# A helical minibinder against a bacterial nucleoside deaminase

The starting design is a 68-residue minibinder that lays two helices against the target, a bacterial nucleoside deaminase. All structures and binding effects described here are computed, and none has been measured.

Target sequence: MHENDLKFIRIAIDIARRARDKGNHPFGSLLVDEAGNVLLEAENTVTTDRDCTGHAETNLMRLASQKYDRDVLAQCTLYTSTEPCPMCSGAIFWGNVRRVVFGLSQERLYAMIGEADEDVFLLPCRTVFRDVRKPIEVVGPVLEDEAGMVHDGFWV

Starting binder sequence: NLEAEETWLTARLAELERKMKRTTRSLANVDPDDTEEREELMARYALTSKKLTNVSTMLAATEAALAQ

This is the structural model for those sequences.
Amino acid sequence: MHENDLKFIRIAIDIARRARDKGNHPFGSLLVDEAGNVLLEAENTVTTDRDCTGHAETNLMRLASQKYDRDVLAQCTLYTSTEPCPMCSGAIFWGNVRRVVFGLSQERLYAMIGEADEDVFLLPCRTVFRDVRKPIEVVGPVLEDEAGMVHDGFWV
Amino acid sequence: NLEAEETWLTARLAELERKMKRTTRSLANVDPDDTEEREELMARYALTSKKLTNVSTMLAATEAALAQ
Repeated sequence: MHENDLKFIRIAIDIARRARDKGNHPFGSLLVDEAGNVLLEAENTVTTDRDCTGHAETNLMRLASQKYDRDVLAQCTLYTSTEPCPMCSGAIFWGNVRRVVFGLSQERLYAMIGEADEDVFLLPCRTVFRDVRKPIEVVGPVLEDEAGMVHDGFWV
Repeated sequence: NLEAEETWLTARLAELERKMKRTTRSLANVDPDDTEEREELMARYALTSKKLTNVSTMLAATEAALAQ
């Protein structure tokens, strides 16, 4: 599992590229079971669906919770190209996922966007998960430079 | 496609102009004793101004290319 974290983060980055190519924000995520099978993938769909909640992780958890029992999800790892925002962190918590791996940190994302931008929503996912009664393991940043490249030229 | 890029940049420019107006209003109304909020608004103003310049330059280049 740990050895495959790099592989699955690269898949999340590829999904982020596909989202960007469609005109959405460059974010991608996937759900992987304990055997290493990819169960679901999701892209950001904010622009194409006109959905301010259409983040990759939120889309993923909506679909996953419809298809899989909470006990199955508790054995899964969510891989995402960028550290989940507070909304997506909440979706991950409610979806009962216990392991999250992310590529690009919120800190580096907002440095690209501009930290003074009024739409900065910086609250690390580790802070969101700090005091929950069912612990969630967070791994990241992973391949942060690669994960950041998909954003080049996007946040003008 | 240059026409699509021009359309996108034009919309982005309008958005940045609206952000500049909001930031300017906020600066005019900030409590002069709230130095932390004033500094945040000044940083936002500087960022928005830089993005405005960048998008204006990109749009001018796109329009010049379309005129070719």

The binder sits on loop residues near the end of the target chain. From its first helix, W8 and R12 rest against target V156, and R12 also hydrogen-bonds to that residue's backbone. Further along, binder K19 forms salt bridges with target D117 and D119, and binder R22 with target E118.

On the second helix, R44 lies against target E118, L47 against target G114, A116 and D117, and M58 against target V156. Binder K51 spans both parts of the site, hydrogen-bonding to the backbone of I113, pairing with D117 and touching V156.

Every edit is made to the binder, and each mutant is built from and compared with the best design so far.

## L47I

L47I comes out behind in the prediction. The leucine, on the second helix, covers target G114, A116 and D117, whereas the isoleucine mutant cannot be placed reliably. The two side chains are isomers, so shape is the likely issue: isoleucine branches next to the backbone and may reach this loop less well.

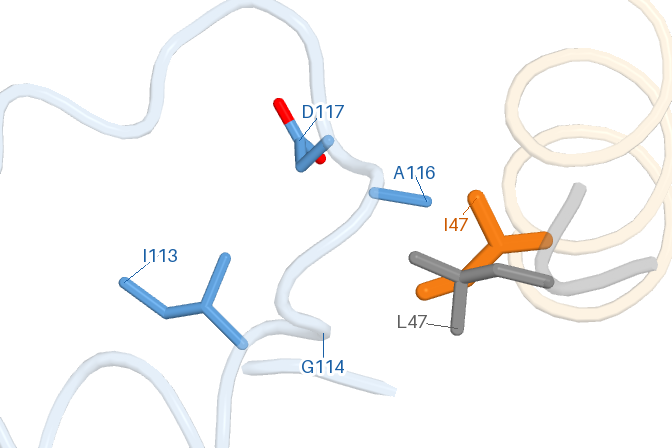
L47I beside target I113, G114, A116 and D117, with the old side chain in gray, the new one in orange and target residues in blue. Throughout, dashed lines are the polar contacts of just the one model drawn; only those that persist from model to model count as bonds in the text.

## N29E

N29E leaves predicted binding about where it was. Neither side chain at this first-helix position keeps in contact with the target. Elsewhere, binder E15 comes near the like-charged target D119, at no evident cost. The edit is not kept.

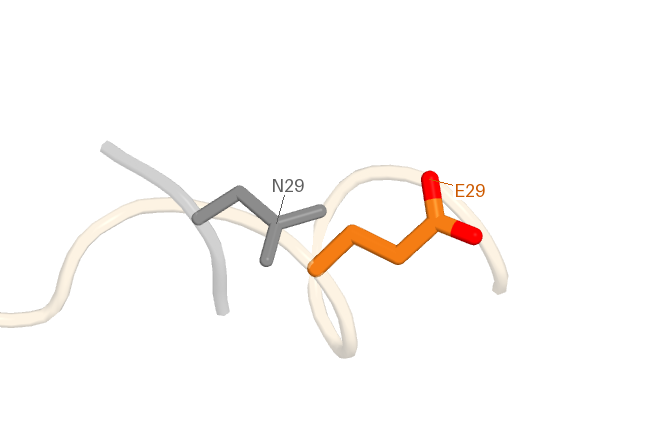
N29E, with no target residue near enough to be drawn.

## A43K

With A43K, the prediction is essentially unchanged. Alanine on the second helix only grazes target A116, and lysine does the same. The added positive charge finds no partner despite the acidic loop nearby, and the alanine stays.

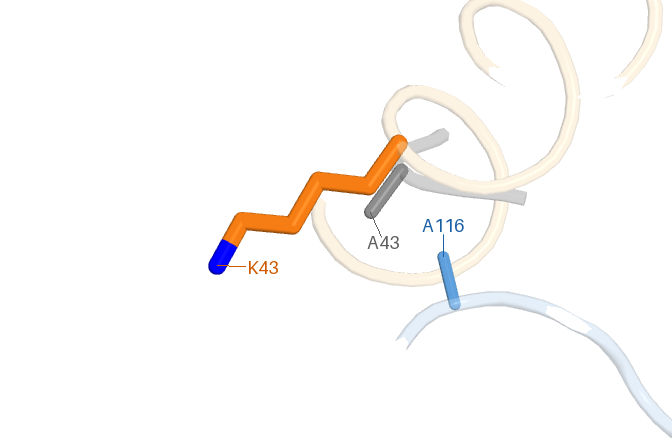
A43K beside target A116.

## L47S

L47S is expected to hurt. The leucine's fit against target G114, A116 and D117 gives way to an uncertain binding position. Serine is short and polar, and probably leaves bare the surface that leucine covers.

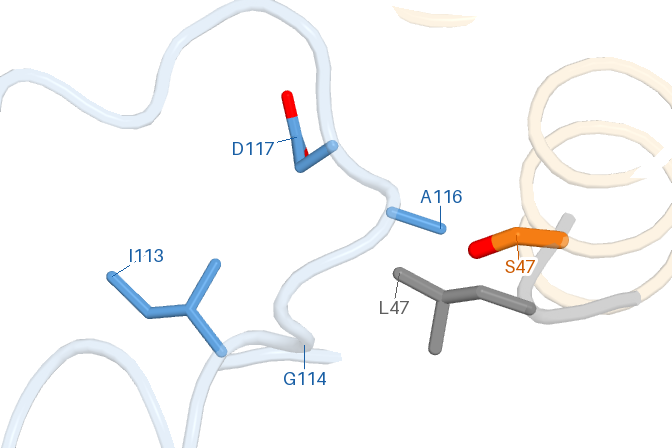
L47S beside target I113, G114, A116 and D117.

## L47V

The L47V mutant comes out behind in the prediction, again without a dependable placement. Valine restores nonpolar character but is shorter than leucine. Together with isoleucine and serine, it suggests that the G114–D117 stretch of the target needs leucine's particular reach and shape.

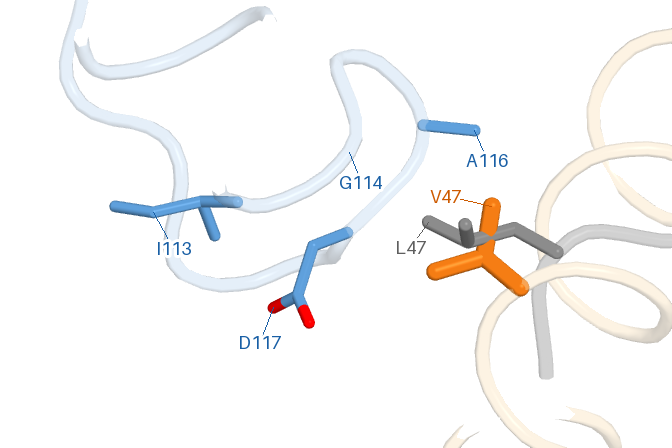
L47V beside target I113, G114, A116 and D117.

## R12H

R12H is expected neither to help nor to hurt appreciably. Histidine still rests on target V156 but loses the arginine's hydrogen bond to its backbone. Meanwhile, binder K51 and N54 gain hydrogen bonds to the backbones of target W155 and V156, respectively, which may compensate. The starting design remains the best so far.

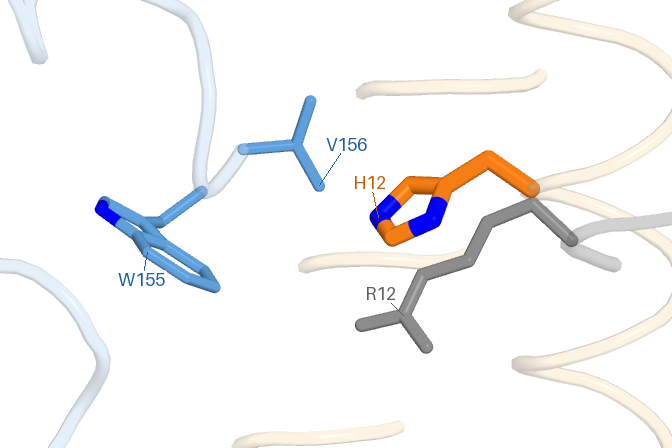
R12H beside target W155 and V156.

## A43P and K51R

Together, A43P and K51R come out behind in the prediction, and the complex has no well-defined arrangement. A43 only brushes target A116, but proline there could disturb the helix carrying R44 and L47. Arginine keeps the charge of K51, yet its broader tip may fit poorly among target I113, D117 and V156. Either edit could be responsible.

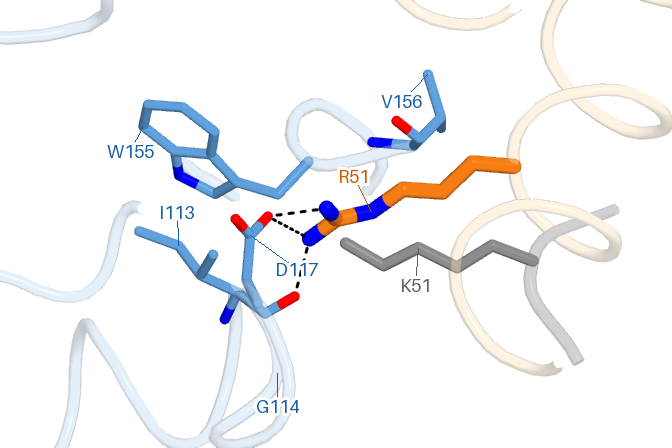
K51R beside target I113, G114, D117, W155 and V156.

## R44F and L47S

Combining R44F with L47S is expected to hurt. Phenylalanine removes a positive charge lying against target E118, while serine removes the leucine that covers G114, A116 and D117. The mutant's position on the target is uncertain. Since L47S is unfavorable alone, little can be concluded about R44F.

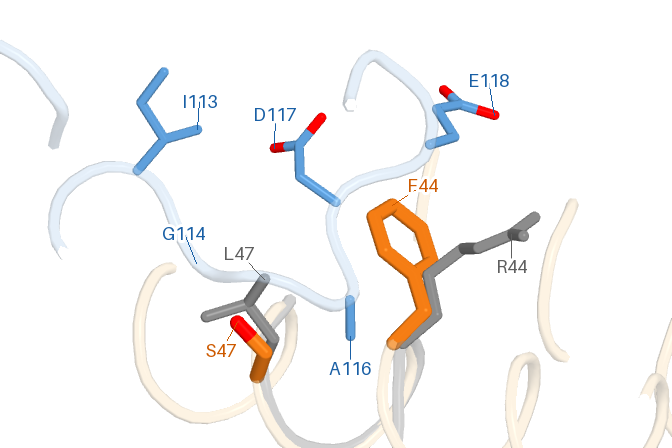
R44F and L47S, laid onto the earlier design's pose, beside target I113, G114, A116, D117 and E118.

## R12V and R22Y

R12V with R22Y comes out ahead in the prediction and becomes the best design so far. Valine gives up the hydrogen bond to target V156 and only skims that residue. Tyrosine trades the salt bridge with target E118 for a faint touch.

Elsewhere, binder W8 gains contact with target F154, and binder K51 hydrogen-bonds to the backbone of W155 while losing its salt bridge with D117. The edited positions themselves do not explain the gain, which may reflect a small resettling against the end of the target chain.

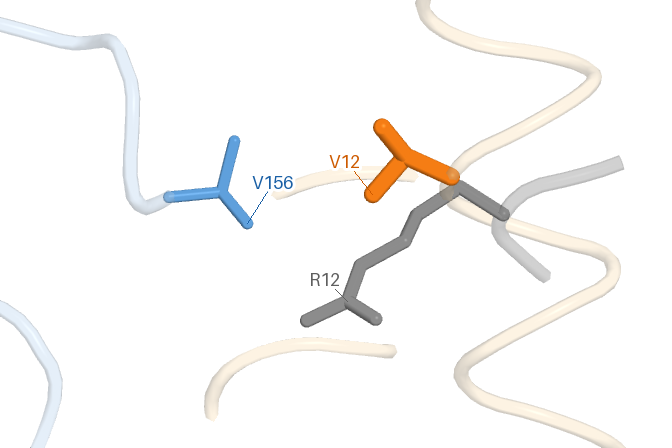
R12V beside target V156.

## W8M

On this background, W8M is expected to hurt. The tryptophan lies against target F154 and V156, and with methionine no reliable binding position emerges. In this arrangement, a slender chain may be a poor substitute for the broad ring. W8 stays.

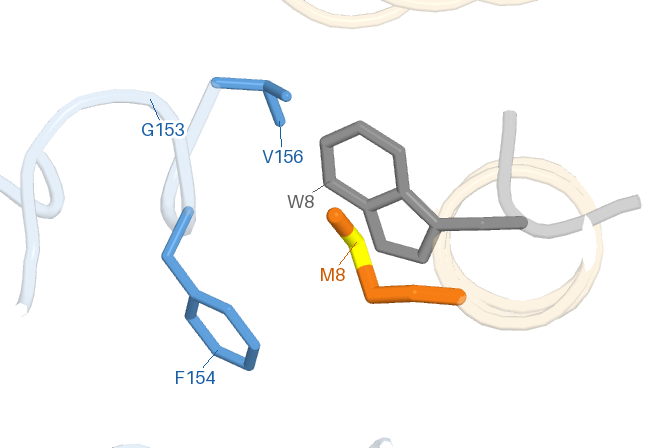
W8M beside target G153, F154 and V156.

## W8F, Y22R and R44Y

The mutant carrying W8F, Y22R and R44Y falls far behind in the prediction and cannot be placed with confidence. Phenylalanine shrinks the ring that meets target F154 and V156, and arginine replaces the tyrosine grazing E118.

In the best design so far, R44 lies against target E118, forms a salt bridge with it and hydrogen-bonds to the backbone of A116. Tyrosine cannot supply that charge, a plausible cost, although the edits are not separated.

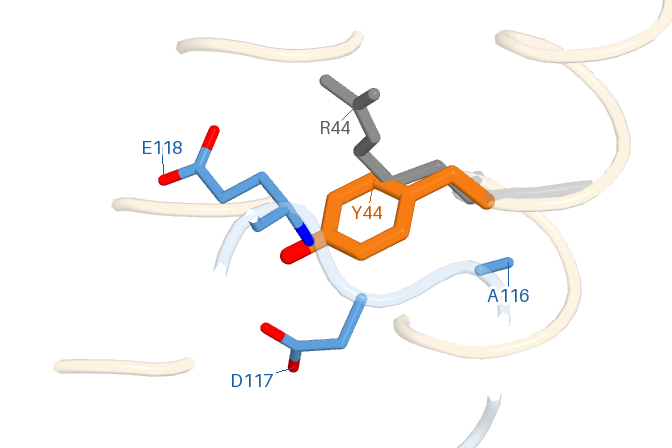
R44Y, laid onto the earlier design's pose, beside target A116, D117 and E118.

## V12R

V12R comes out behind in the prediction. Valine barely meets target V156, yet restoring arginine leaves the binder's placement in doubt, so the contacts offer no explanation. The reversal does show that R22Y alone does not account for the earlier gain.

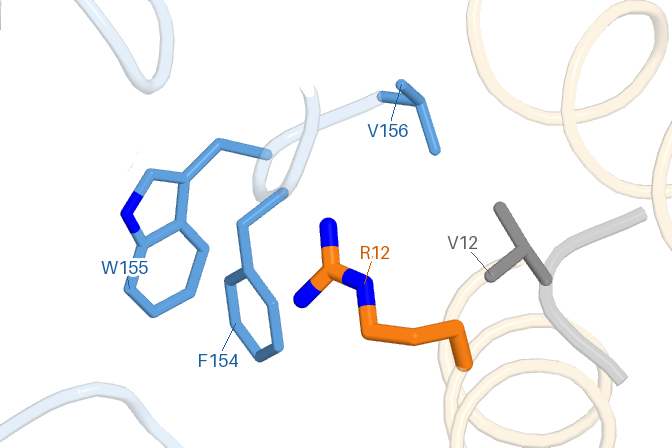
V12R beside target F154, W155 and V156.

## A4P, V12R and M58R

A4P, V12R and M58R together are expected to help, and this mutant becomes the best design so far. Position 4 previously had no lasting contact, but proline now rests on target D21. Proline is generally easier to accommodate near the start of a helix than in its middle. R12 lies against target F154 and W155 and hydrogen-bonds to the F154 backbone.

M58 had lost steady contact in the preceding best design. Arginine there reaches target G153 and hydrogen-bonds to its backbone, despite approaching the like-charged target R20.

The first helix also engages a new patch, with binder T7 on target K22, W8 on R20 and A11 on G23. Binder R44 loses its hydrogen bond to A116, and binder V55 leaves V156. Since V12R alone is unfavorable, A4P, M58R or both appear to create a setting that suits it.

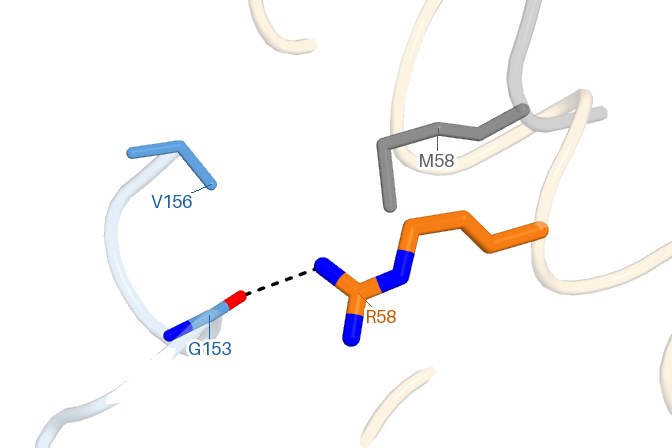
M58R beside target G153 and V156.

## T7N, A11H and R12I

The combination of T7N, A11H and R12I comes out behind in the prediction. N7 and H11 lose the contacts that threonine and alanine make with target K22 and G23. Isoleucine, whose side chain cannot hydrogen-bond, sits on V156 instead of F154 and W155.

Binder V55 returns to V156, but P4 leaves target D21, W8 leaves R20, and E15 loses a hydrogen bond to H25. The first helix seems to withdraw from its new patch, perhaps because histidine is too bulky opposite G23, though no edit is isolated. None is kept.

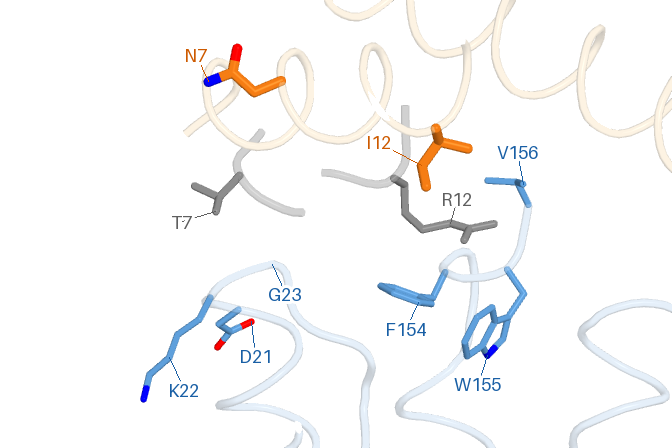
R12I and T7N beside target D21, K22, G23, F154, W155 and V156.

## W8M

Made on the design with P4, R12 and R58, W8M comes out far ahead in the prediction and is carried forward. Methionine lies against target R20 and F154, just as tryptophan does. Binder R12 loses contact with W155, and binder N54 loses a hydrogen bond to the V156 backbone.

These changes do not explain so large a gain. One possibility is that flexible methionine fits better between R20 and F154, whereas tryptophan suited the earlier site on F154 and V156. The same edit can have opposite predicted effects when its surroundings change.

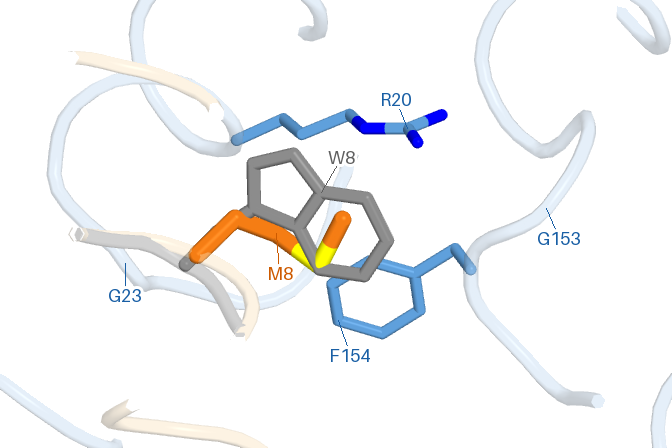
W8M beside target R20, G23, G153 and F154.

## E40A

E40A makes no appreciable difference in the prediction. Neither glutamate nor alanine at this second-helix position holds a contact with the target, so the charge is probably too remote to matter. E40 is retained.

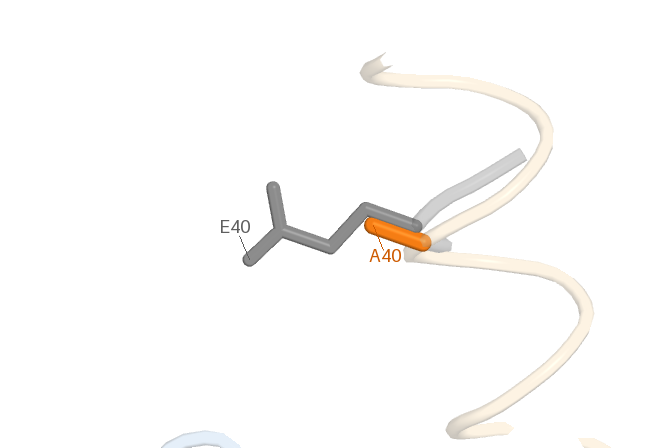
E40A, with no target residue near enough to be drawn.

## E5Y and K19I

E5Y with K19I is expected to hurt badly, and the mutant has no trustworthy placement. E5 only brushes target R20, whereas K19 forms salt bridges with D117 and D119. Putting nonpolar isoleucine opposite these aspartates is the likelier cause, although a bulky tyrosine near R20 may contribute.

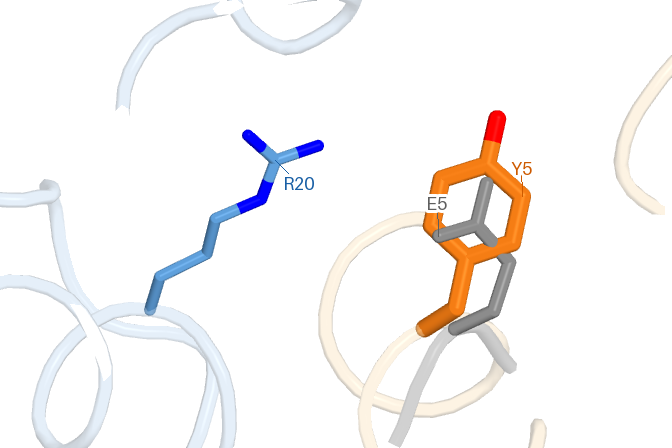
E5Y, laid onto the earlier design's pose, beside target R20.

## Y22R and E39K

Y22R with E39K comes out about level in the prediction and is not adopted. Y22, which now rests on target E118, gives way to an arginine that forms a salt bridge with it. Position 39 stays clear of the target with either charge. Packing and charge pairing appear similarly acceptable at position 22.

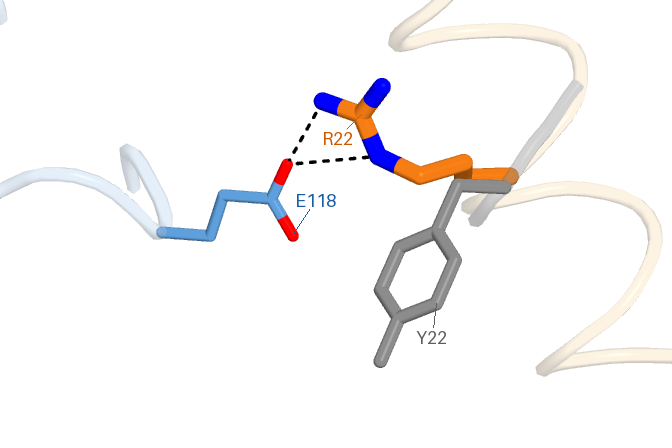
Y22R beside target E118.

## The final design

The best design overall is the one produced by the second W8M mutant. It differs from the start by A4P, W8M, R22Y and M58R, with position 12 back at arginine. It comes out far ahead of the starting design in the prediction, and its interface is modelled with confidence.

Final binder sequence: NLEPEETMLTARLAELERKMKYTTRSLANVDPDDTEEREELMARYALTSKKLTNVSTRLAATEAALAQ

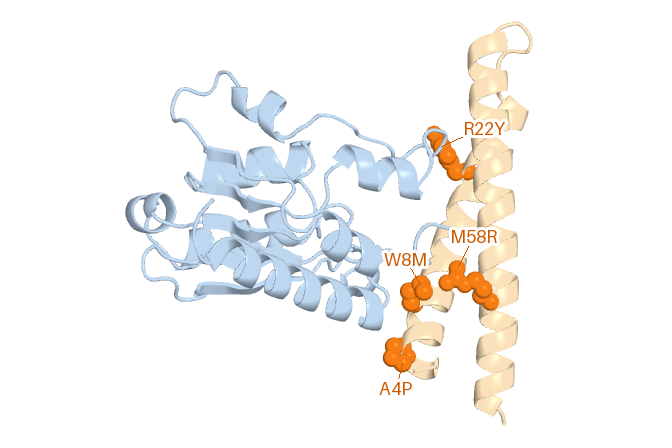
The whole final complex, with the target in pale blue, the binder in pale orange and side chains that differ from the start as orange spheres.

## What this target wants from a binder

At the target's G114–D119 loop, the predictions favor leucine at binder position 47 over isoleucine, valine or serine. They also favor keeping positive side chains around it: K19 for target D117 and D119, R44 for E118, and K51 for D117 and the backbones of I113 and W155. The evidence for these charges comes from combined edits and is less direct. Position 22 appears to accept tyrosine or arginine.

At target R20–H25 and the end of the chain, the favored arrangement has binder P4 on D21, compact T7 and A11 on K22 and G23, and E15 hydrogen-bonded to H25. Binder R12 and R58 offer hydrogen bonds to the backbones of F154 and G153, while N54 rests on V156. Methionine is strongly favored over tryptophan at position 8, but only in this arrangement, where it meets R20 and F154.

The predictions suggest avoiding shorter or beta-branched residues at 47 and, more tentatively, loss of charge at 19 or 44, bulk at 11 and proline within the second helix. The charge changes tried at 29, 39, 40 and 43 offer no evident gain.